# Designing a minibinder for a Lentzea DUF4240 protein

The target is a DUF4240 domain-containing protein from Lentzea.

Target sequence: MDLDVFWDLVESSATATSDQHERRLWLTSRLAALPPADILGFETLSSASRGRVNTFSHWHAAYVLCDGLCSAEQFFAFQSWVVGLGRSVLREVAAVPDALADVPAVRTLLAVGADSWPDSAWPLWAGLGRVSHDAFFEATGRSLENALKVLGCVRVTDAGPFTGAVWDLDSPLEAAVRLPRLWELSQGLEEAA

Starting binder: MKDYSNLTLSQLFSILLELLEKLEKAEEESEDDDDGDDAESPEIKKEAKEAHKYITDEFEKED

Predicted complex (target, then binder):
């Protein structure tokens, strides 16, 4: 699994369908036809991609976006959702969590407001975390999770404990200082610039 | 110790799968012999961790 092939699979799945369940099945089917080493590779690169958006600042951004509701499980699904937006978006958001305010999908969600989001519109995609495991089992009859444990390649990018400073996620002052553009957009204060 | 710089990501993932198969075979042989720890298994695990770390570090440099 090369990096360009990884991103081509992720981005082509978004073009193939807008439905998260169909997108999960599309990816699983494509991965199951690959050599087992490529399925392992997809999981490794998917996990590494989530790890790029696994700081306390990224959790704060997810918390702001999701209207104050972001458990560790939801944060995993949020990270996977960001990976699903493609290579360019992941790179920008990884470097600057407040860059979520520039993402068209985020701007659309915040213009509507979370109270009006259908269940399928939430910026949460747990299904991406399953595609490699399902495909590896389909291709080999073996558990990918157990294979990773045997290799000693446990995920490093689990949500928390975070290193460095942590703060009150419910503080409007912290949000205004740390995520000024995302916070303003979430409060309906930012005009389309 | 190993130099991964001449390998593609695909080749590195193939190495990880090969190391997995070696670890599973070593575990089977240890159980059959009942002689205690297989001295090769800790080194195979170390190699797998080093290869995986190289992969994740290289990925982070692709910005």
């Amino acid at each position: 699994m090369d990096l360009d092939v990884f991103w081509d699979l992720v981005e082509s799945s978004a073009t193939a369908t807008s439905d998260q369940h169909e997108r999960r099945l599309w990816l699983t089917s494509r991965l199951a036809a690959l050599p087992p080493a490529d399925i392992l590779g997809f999981e490794t690169l998917s996990s590494a991609s989530r790890g790029r958006v696994n700081t306390f600042s990224h959790w704060h951004a997810a918390y702001v976006l999701c209207d104050g509701l972001c458990s560790a499980e939801q944060f995993f699904a949020f990270q996977s959702w960001v990976v699903g937006l493609g290579r360019s978006v992941l790179r920008e958001v990884a470097a600057v969590p407040d860059a979520l305010a520039d993402v068209p999908a985020v701007r659309t969600l915040l213009a509507v407001g979370a109270d009006s989001w259908p269940d399928s519109a939430w910026p949460l995609w747990a299904g991406l975390g399953r595609v490699s495991h399902d495909a590896f089992f389909e291709a080999t009859g073996r558990s990918l999770e157990n294979a990773l444990k045997v290799l000693g390649c446990v995920r490093v990018t689990d949500a928390g404990p975070f290193t460095g400073a942590v703060w009150d996620l419910d503080s409007p002052l912290e949000a205004a200082v740390r995520l000024p553009r995302l916070w303003e957009l979430s409060q309906g204060l930012e005009e389309a610039a | 110790m190993k130099d991964y710089s001449n390998l593609t990501l695909s080749q590195l993932f193939s190495i990880l799968l090969e190391l997995l198969e070696k670890l599973e075979k070593a575990e089977e042989e240890s159980e059959d012999d009942d002689d205690g720890d297989d001295a090769e298994s800790p080194e195979i695990k170390k190699e797998a961790k080093e290869a995986h770390k190289y992969i994740t570090d290289e990925f982070e440099k692709e910005d």

Every structure and outcome here comes from computational prediction, and none has been checked by experiment.

## The nonpolar faces of the binder's helices

What does the binder mutation L20R do to affinity for the target? It lowers predicted affinity sharply. In the binder's first helix, L20 rests against target A147, V150 and L151, and with arginine the model finds no reliable placement for the binder. A charge probably suits this nonpolar patch poorly. The starting binder remains the parent sequence, which is replaced only when a round improves on it.

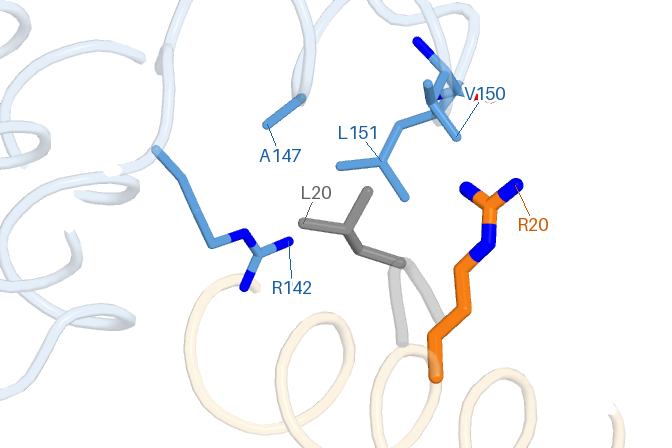
L20R, laid onto the earlier pose near target A147, V150 and L151, with the old side chain gray, the new one orange and target residues blue. Here and below, any dashes link polar atoms that lie close in one sampled model; only those that persist from model to model count as bonds in the text.

What is the binding outcome of L16Y? A large predicted reduction. Binder L16, a helical turn away, leans on target L40, while the variant has no dependable bound arrangement. The bulkier, more polar tyrosine may not fit here.

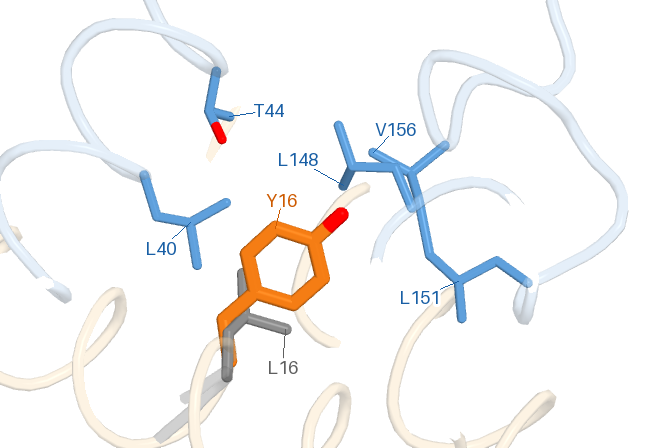
L16Y beside target L40, T44 and L151.

Relative to the parent sequence, is F59L a tighter or a looser binder? Neither, as modelled affinity is about the same. In the binder's second helix, F59 spans target L3, L45, A48, S49 and R52. Leucine keeps only L3 and L45, and binder L16 parts from target L40, so the ring's wider reach seems dispensable in this setting.

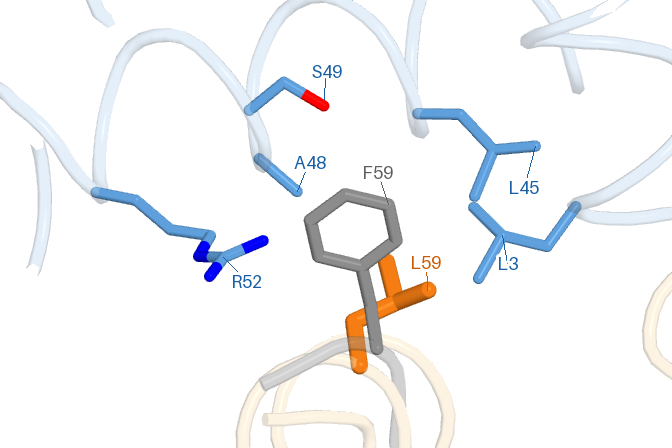
F59L among target L3, L45, A48, S49 and R52.

Does F13L+L17I help or harm binding? It is predicted to harm it badly. In the binder's first helix, F13 covers target M1, G41, T44 and L45, and L17 meets target P36 and A37. With both changed, the complex becomes uncertain. Losing the flat ring could leave a gap, and isoleucine's branch near the backbone could fit awkwardly, but this round cannot separate the two.

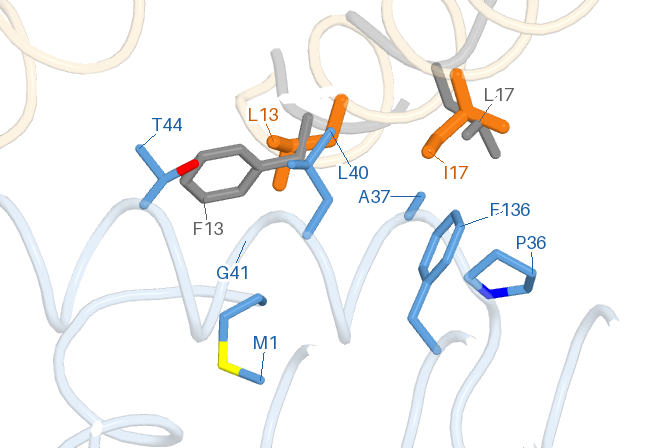
F13L+L17I near target M1, P36, A37, G41 and T44.

Does L20F tend to improve or spoil binding? In the prediction it seems to do neither. Phenylalanine keeps leucine's hold on target A147, V150 and L151 and adds R142, while binder L17 reaches target F136. The patch apparently accepts a ring without rewarding it.

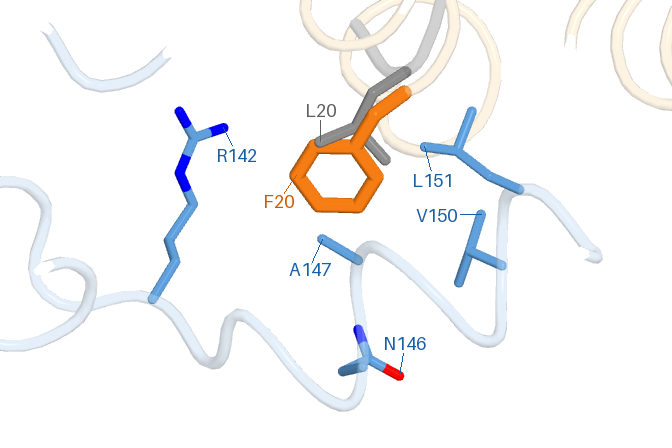
L20F against target R142, A147, V150 and L151.

Which binds more tightly, L17Y or the parent sequence? The L17Y variant is predicted to. Tyrosine retains leucine's contacts with target P36 and A37, extends to F136 and forms a hydrogen bond with R142, although binder L16 loses target L40. An aromatic ring with a polar tip plausibly suits a site where nonpolar surface borders an arginine. L17Y is carried forward.

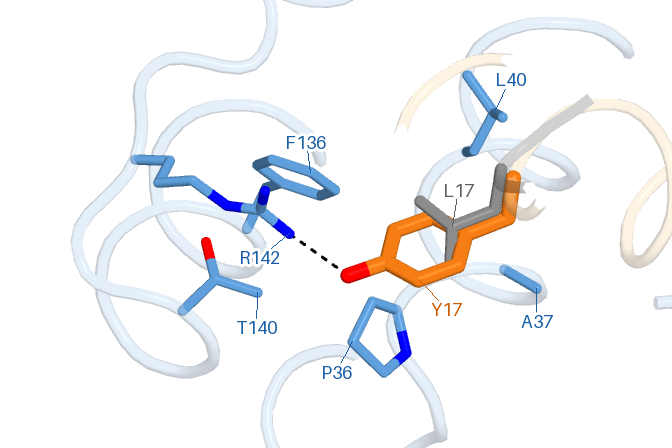
L17Y near target P36, A37, F136 and R142.

What does F13Y+K45R do to affinity? It lowers computed affinity steeply, leaving no trustworthy arrangement of the complex. Binder F13 lies across target M1, G41, T44 and L45, whereas K45, in the binder's second helix, only grazes target V150 and L151. Burying a hydroxyl at position 13 is a plausible cause, but neither mutation is tested alone.

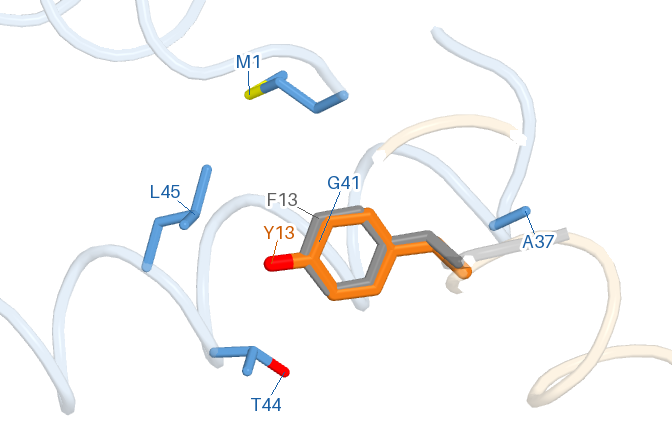
F13Y beside target M1, G41, T44 and L45.

What outcome should we expect from Y17D? A large reduction in predicted binding. Aspartate touches only target A37, giving up P36, F136 and the hydrogen bond to R142. Binder E21 also loses its salt bridge to target R142, while binder E62 gains one to target R87. The short, charged side chain probably cannot replace the ring's packing, even with an arginine nearby.

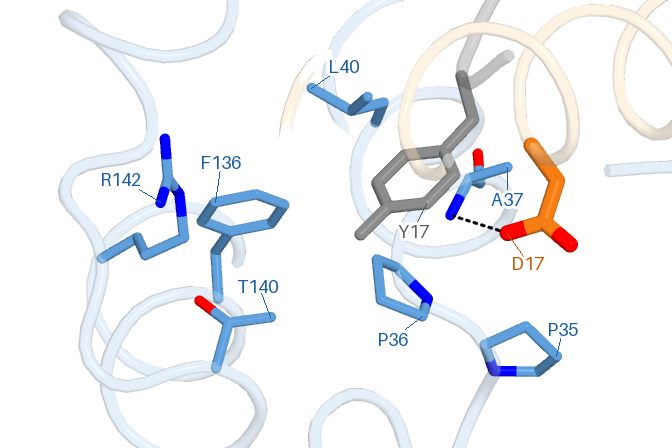
Y17D near target P36, A37, F136 and R142.

## The binder's C-terminal end

Is F59N tighter or looser than the parent sequence? Neither, with predicted affinity roughly level. Of the ring's partners, target L3, L45, A48 and S49, asparagine keeps only A48, and binder E62 gains a salt bridge to target R87. That bridge may compensate, or position 59 may contribute less than its contacts suggest.

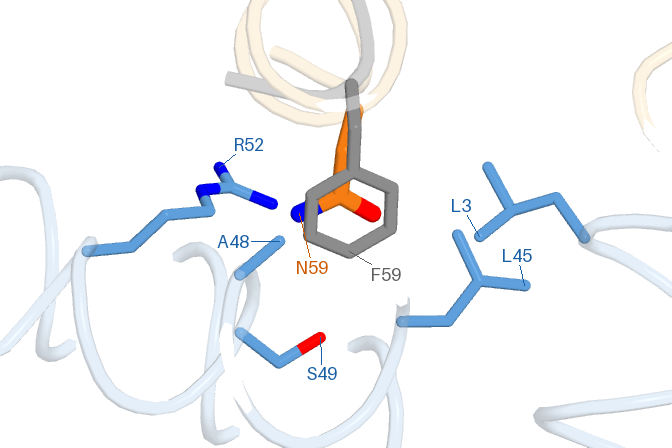
F59N among target L3, L45, A48 and S49.

Does D63M help or harm binding? It helps, according to the model. Binder D63, in the terminal loop, forms a salt bridge with target R52. Methionine instead settles against target W7, R87 and L90, and the backbones of binder residues 62 and 63 hydrogen-bond to target R91. Binder K49 and F59 lose touch with target G152 and L45, respectively. A flexible nonpolar side chain likely anchors the tail better than an exposed charge pair does. D63M joins L17Y in the parent sequence.

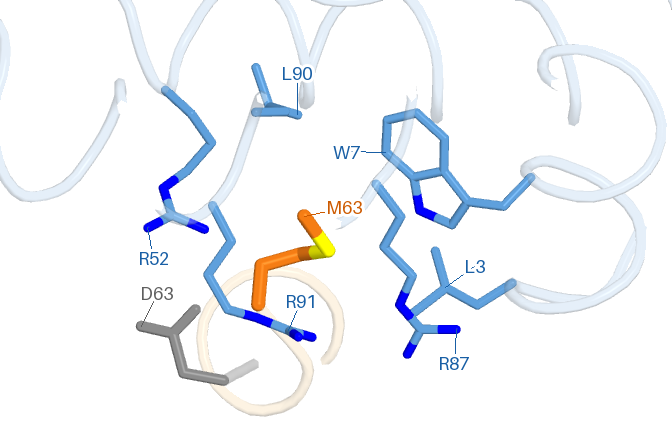
D63M near target W7, R52, R87, L90 and R91.

Does E60K+E62A tend to improve or spoil binding? It is expected to spoil it severely. Binder position 60 only brushes target R52 before and after, while alanine at 62 gives up glutamate's packing on target L3 and its backbone hydrogen bond to target R91. Nearby contacts shift too, with binder M63 replacing F59 against target R52. Lost packing and a more positive charge beside these arginines could both matter, so neither mutation takes the blame alone.

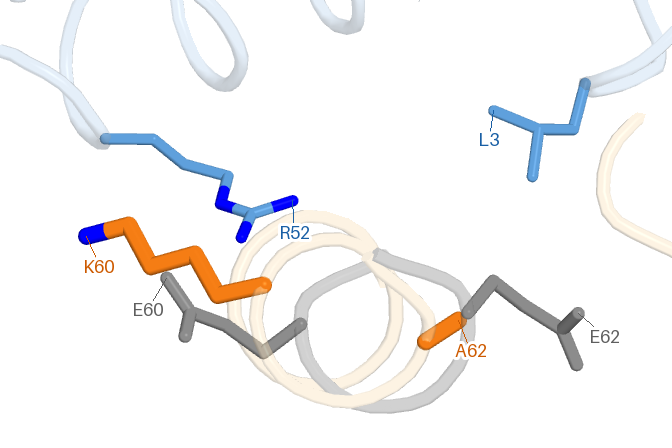
E60K+E62A beside target L3 and R52.

## Around target V150 and A48

Which holds the target more tightly, L20Y or the parent sequence? They look equivalent in the prediction. Tyrosine covers target A147, V150 and L151 as leucine does, and also reaches R142. Its ring presumably supplies the nonpolar surface this patch needs.

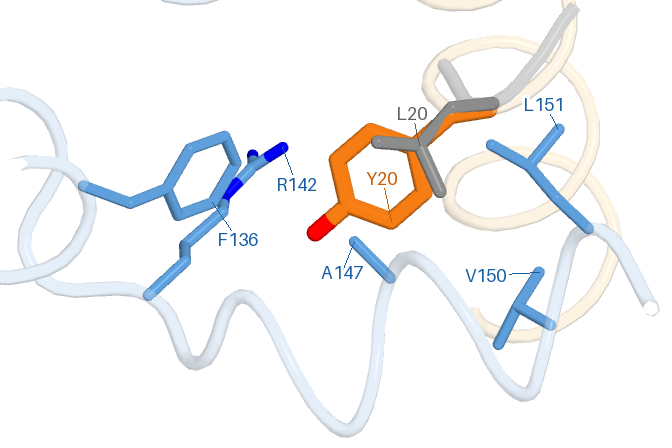
L20Y against target R142, A147, V150 and L151.

What does L20F do to affinity now that Y17 and M63 are present? It leaves predicted affinity essentially unchanged. The ring meets the same target residues as leucine. Binder E24, A48 and K49 pick up packing on target R142, L151 and G152, respectively, a reminder that added contacts need not mean a better design.

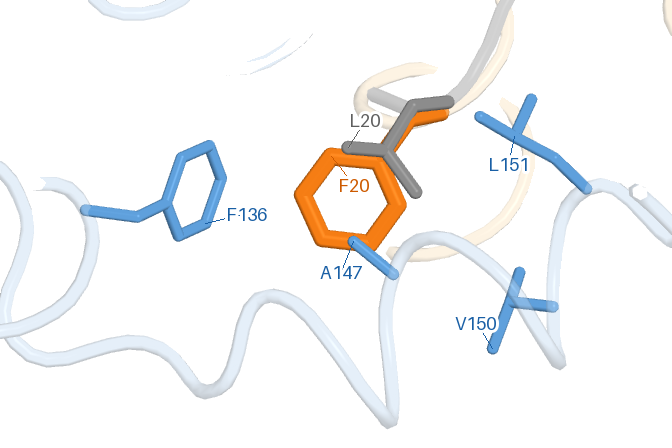
L20F near target F136, A147, V150 and L151.

What is the binding outcome of K45N+F59V? A predicted reduction. Binder position 45 still only skims target V150 and L151, while valine at 59 keeps target A48 but loses L3, S49 and R52. Binder E62 trades its backbone hydrogen bond to target R91 for a salt bridge to R87. Since leucine and asparagine are tolerated at 59 in earlier rounds, losing the ring is an incomplete explanation. Valine's branching, the altered tail or K45N could each contribute.

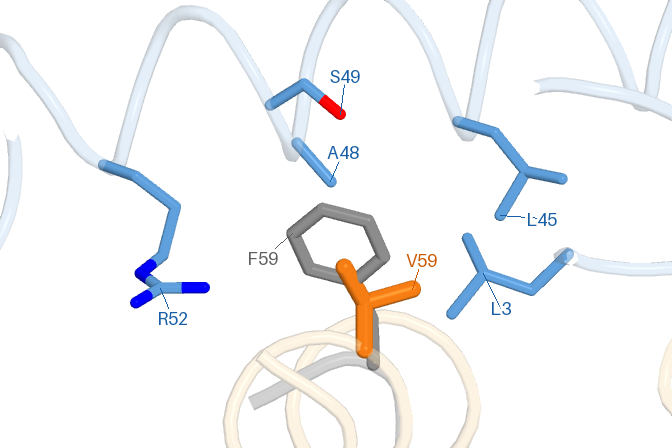
F59V among target L3, A48, S49 and R52.

Is E24Q a tighter or a looser binder than the parent sequence? Neither, as computed affinity about matches. In the binder's first helix, E24 pairs with target R142, whereas neutral glutamine makes only glancing contact there. Binder E28 takes up a salt bridge to that arginine, which may cover the loss.

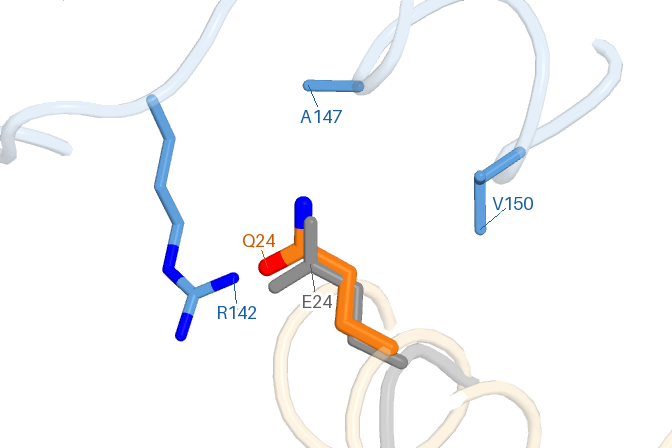
E24Q near target R142, A147 and V150.

## From the target's N-terminus to L151

Does L9M+T56L help or harm binding? It is predicted to help. At position 9 in the binder's first helix, methionine skims target M1, D2, L3 and L45 much as leucine does. In the second helix, T56 has no stable partner, and its replacement lightly touches target T44 and A48. Binder M63 gains packing on target L3 and a backbone hydrogen bond to target R52. The mutated residues' faint contacts do not explain the gain, though a better seated tail might. Both mutations are carried forward, with neither singled out for credit.

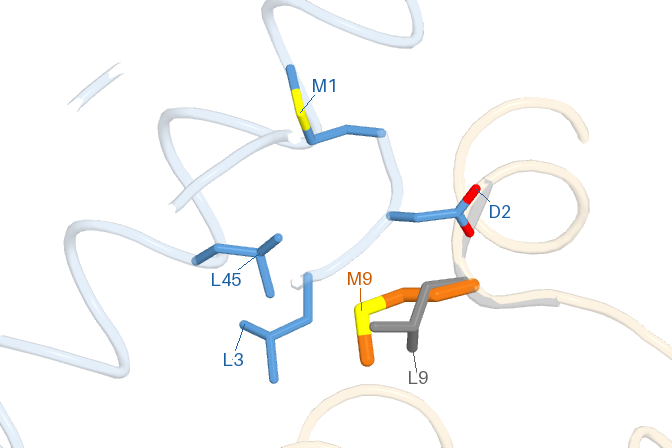
L9M beside target M1, D2, L3 and L45.

Does L20Y tend to improve or spoil binding in this new parent sequence? The prediction suggests neither. Tyrosine rests on target A147, V150 and L151 like leucine, while binder L23 loses target L151. Extra bulk again appears to offer no advantage, and L20 stays.

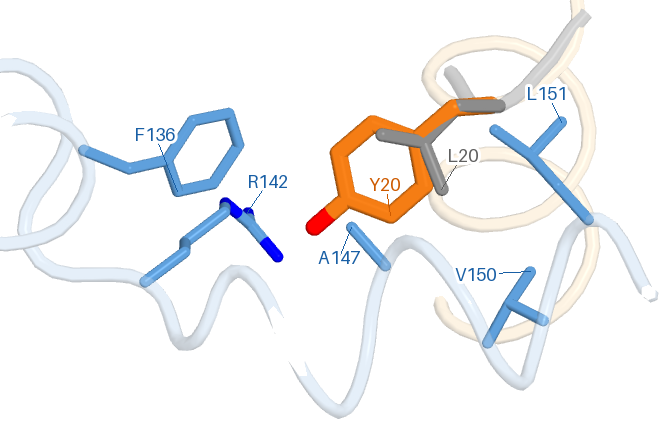
L20Y near target R142, A147, V150 and L151.

## The interface as a whole

The best design carries L9M+L17Y+T56L+D63M. Its interface is modelled with confidence, and it is predicted to bind far better than the starting binder.

Final binder: MKDYSNLTMSQLFSILYELLEKLEKAEEESEDDDDGDDAESPEIKKEAKEAHKYILDEFEKEM

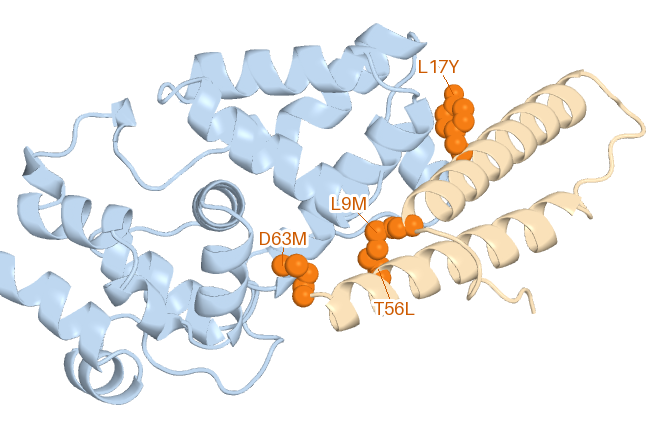
The final complex, with the target pale blue, the binder pale orange and the side chains changed by L9M+L17Y+T56L+D63M as orange spheres.

So what does this target want? The predictions favor a largely nonpolar face on the binder's first helix: phenylalanine at 13 over target M1, G41, T44 and L45, leucine at 16, and tyrosine at 17 reaching target P36, A37 and F136. That tyrosine's hydrogen bond is not among the final contacts, so its packing looks like the steadier feature. At binder position 20, leucine, phenylalanine and tyrosine serve about equally against target A147, V150 and L151.

At the binder's other end, the predictions favor methionine at 63 against target L3, W7 and R87, with binder E60 and E62 retained near the target's arginines. They also favor binder M9 and L56 as a pair. Binder position 24 accepts glutamine, and 59 accepts leucine or asparagine, at least with the original tail.

They disfavor arginine at binder position 20, aspartate at 17 and tyrosine at 16, along with the combinations F13L+L17I, F13Y+K45R, E60K+E62A and, less severely, K45N+F59V. The case for keeping binder F13, E60 and E62 rests on their contacts and on these paired mutations, so their individual roles remain an inference.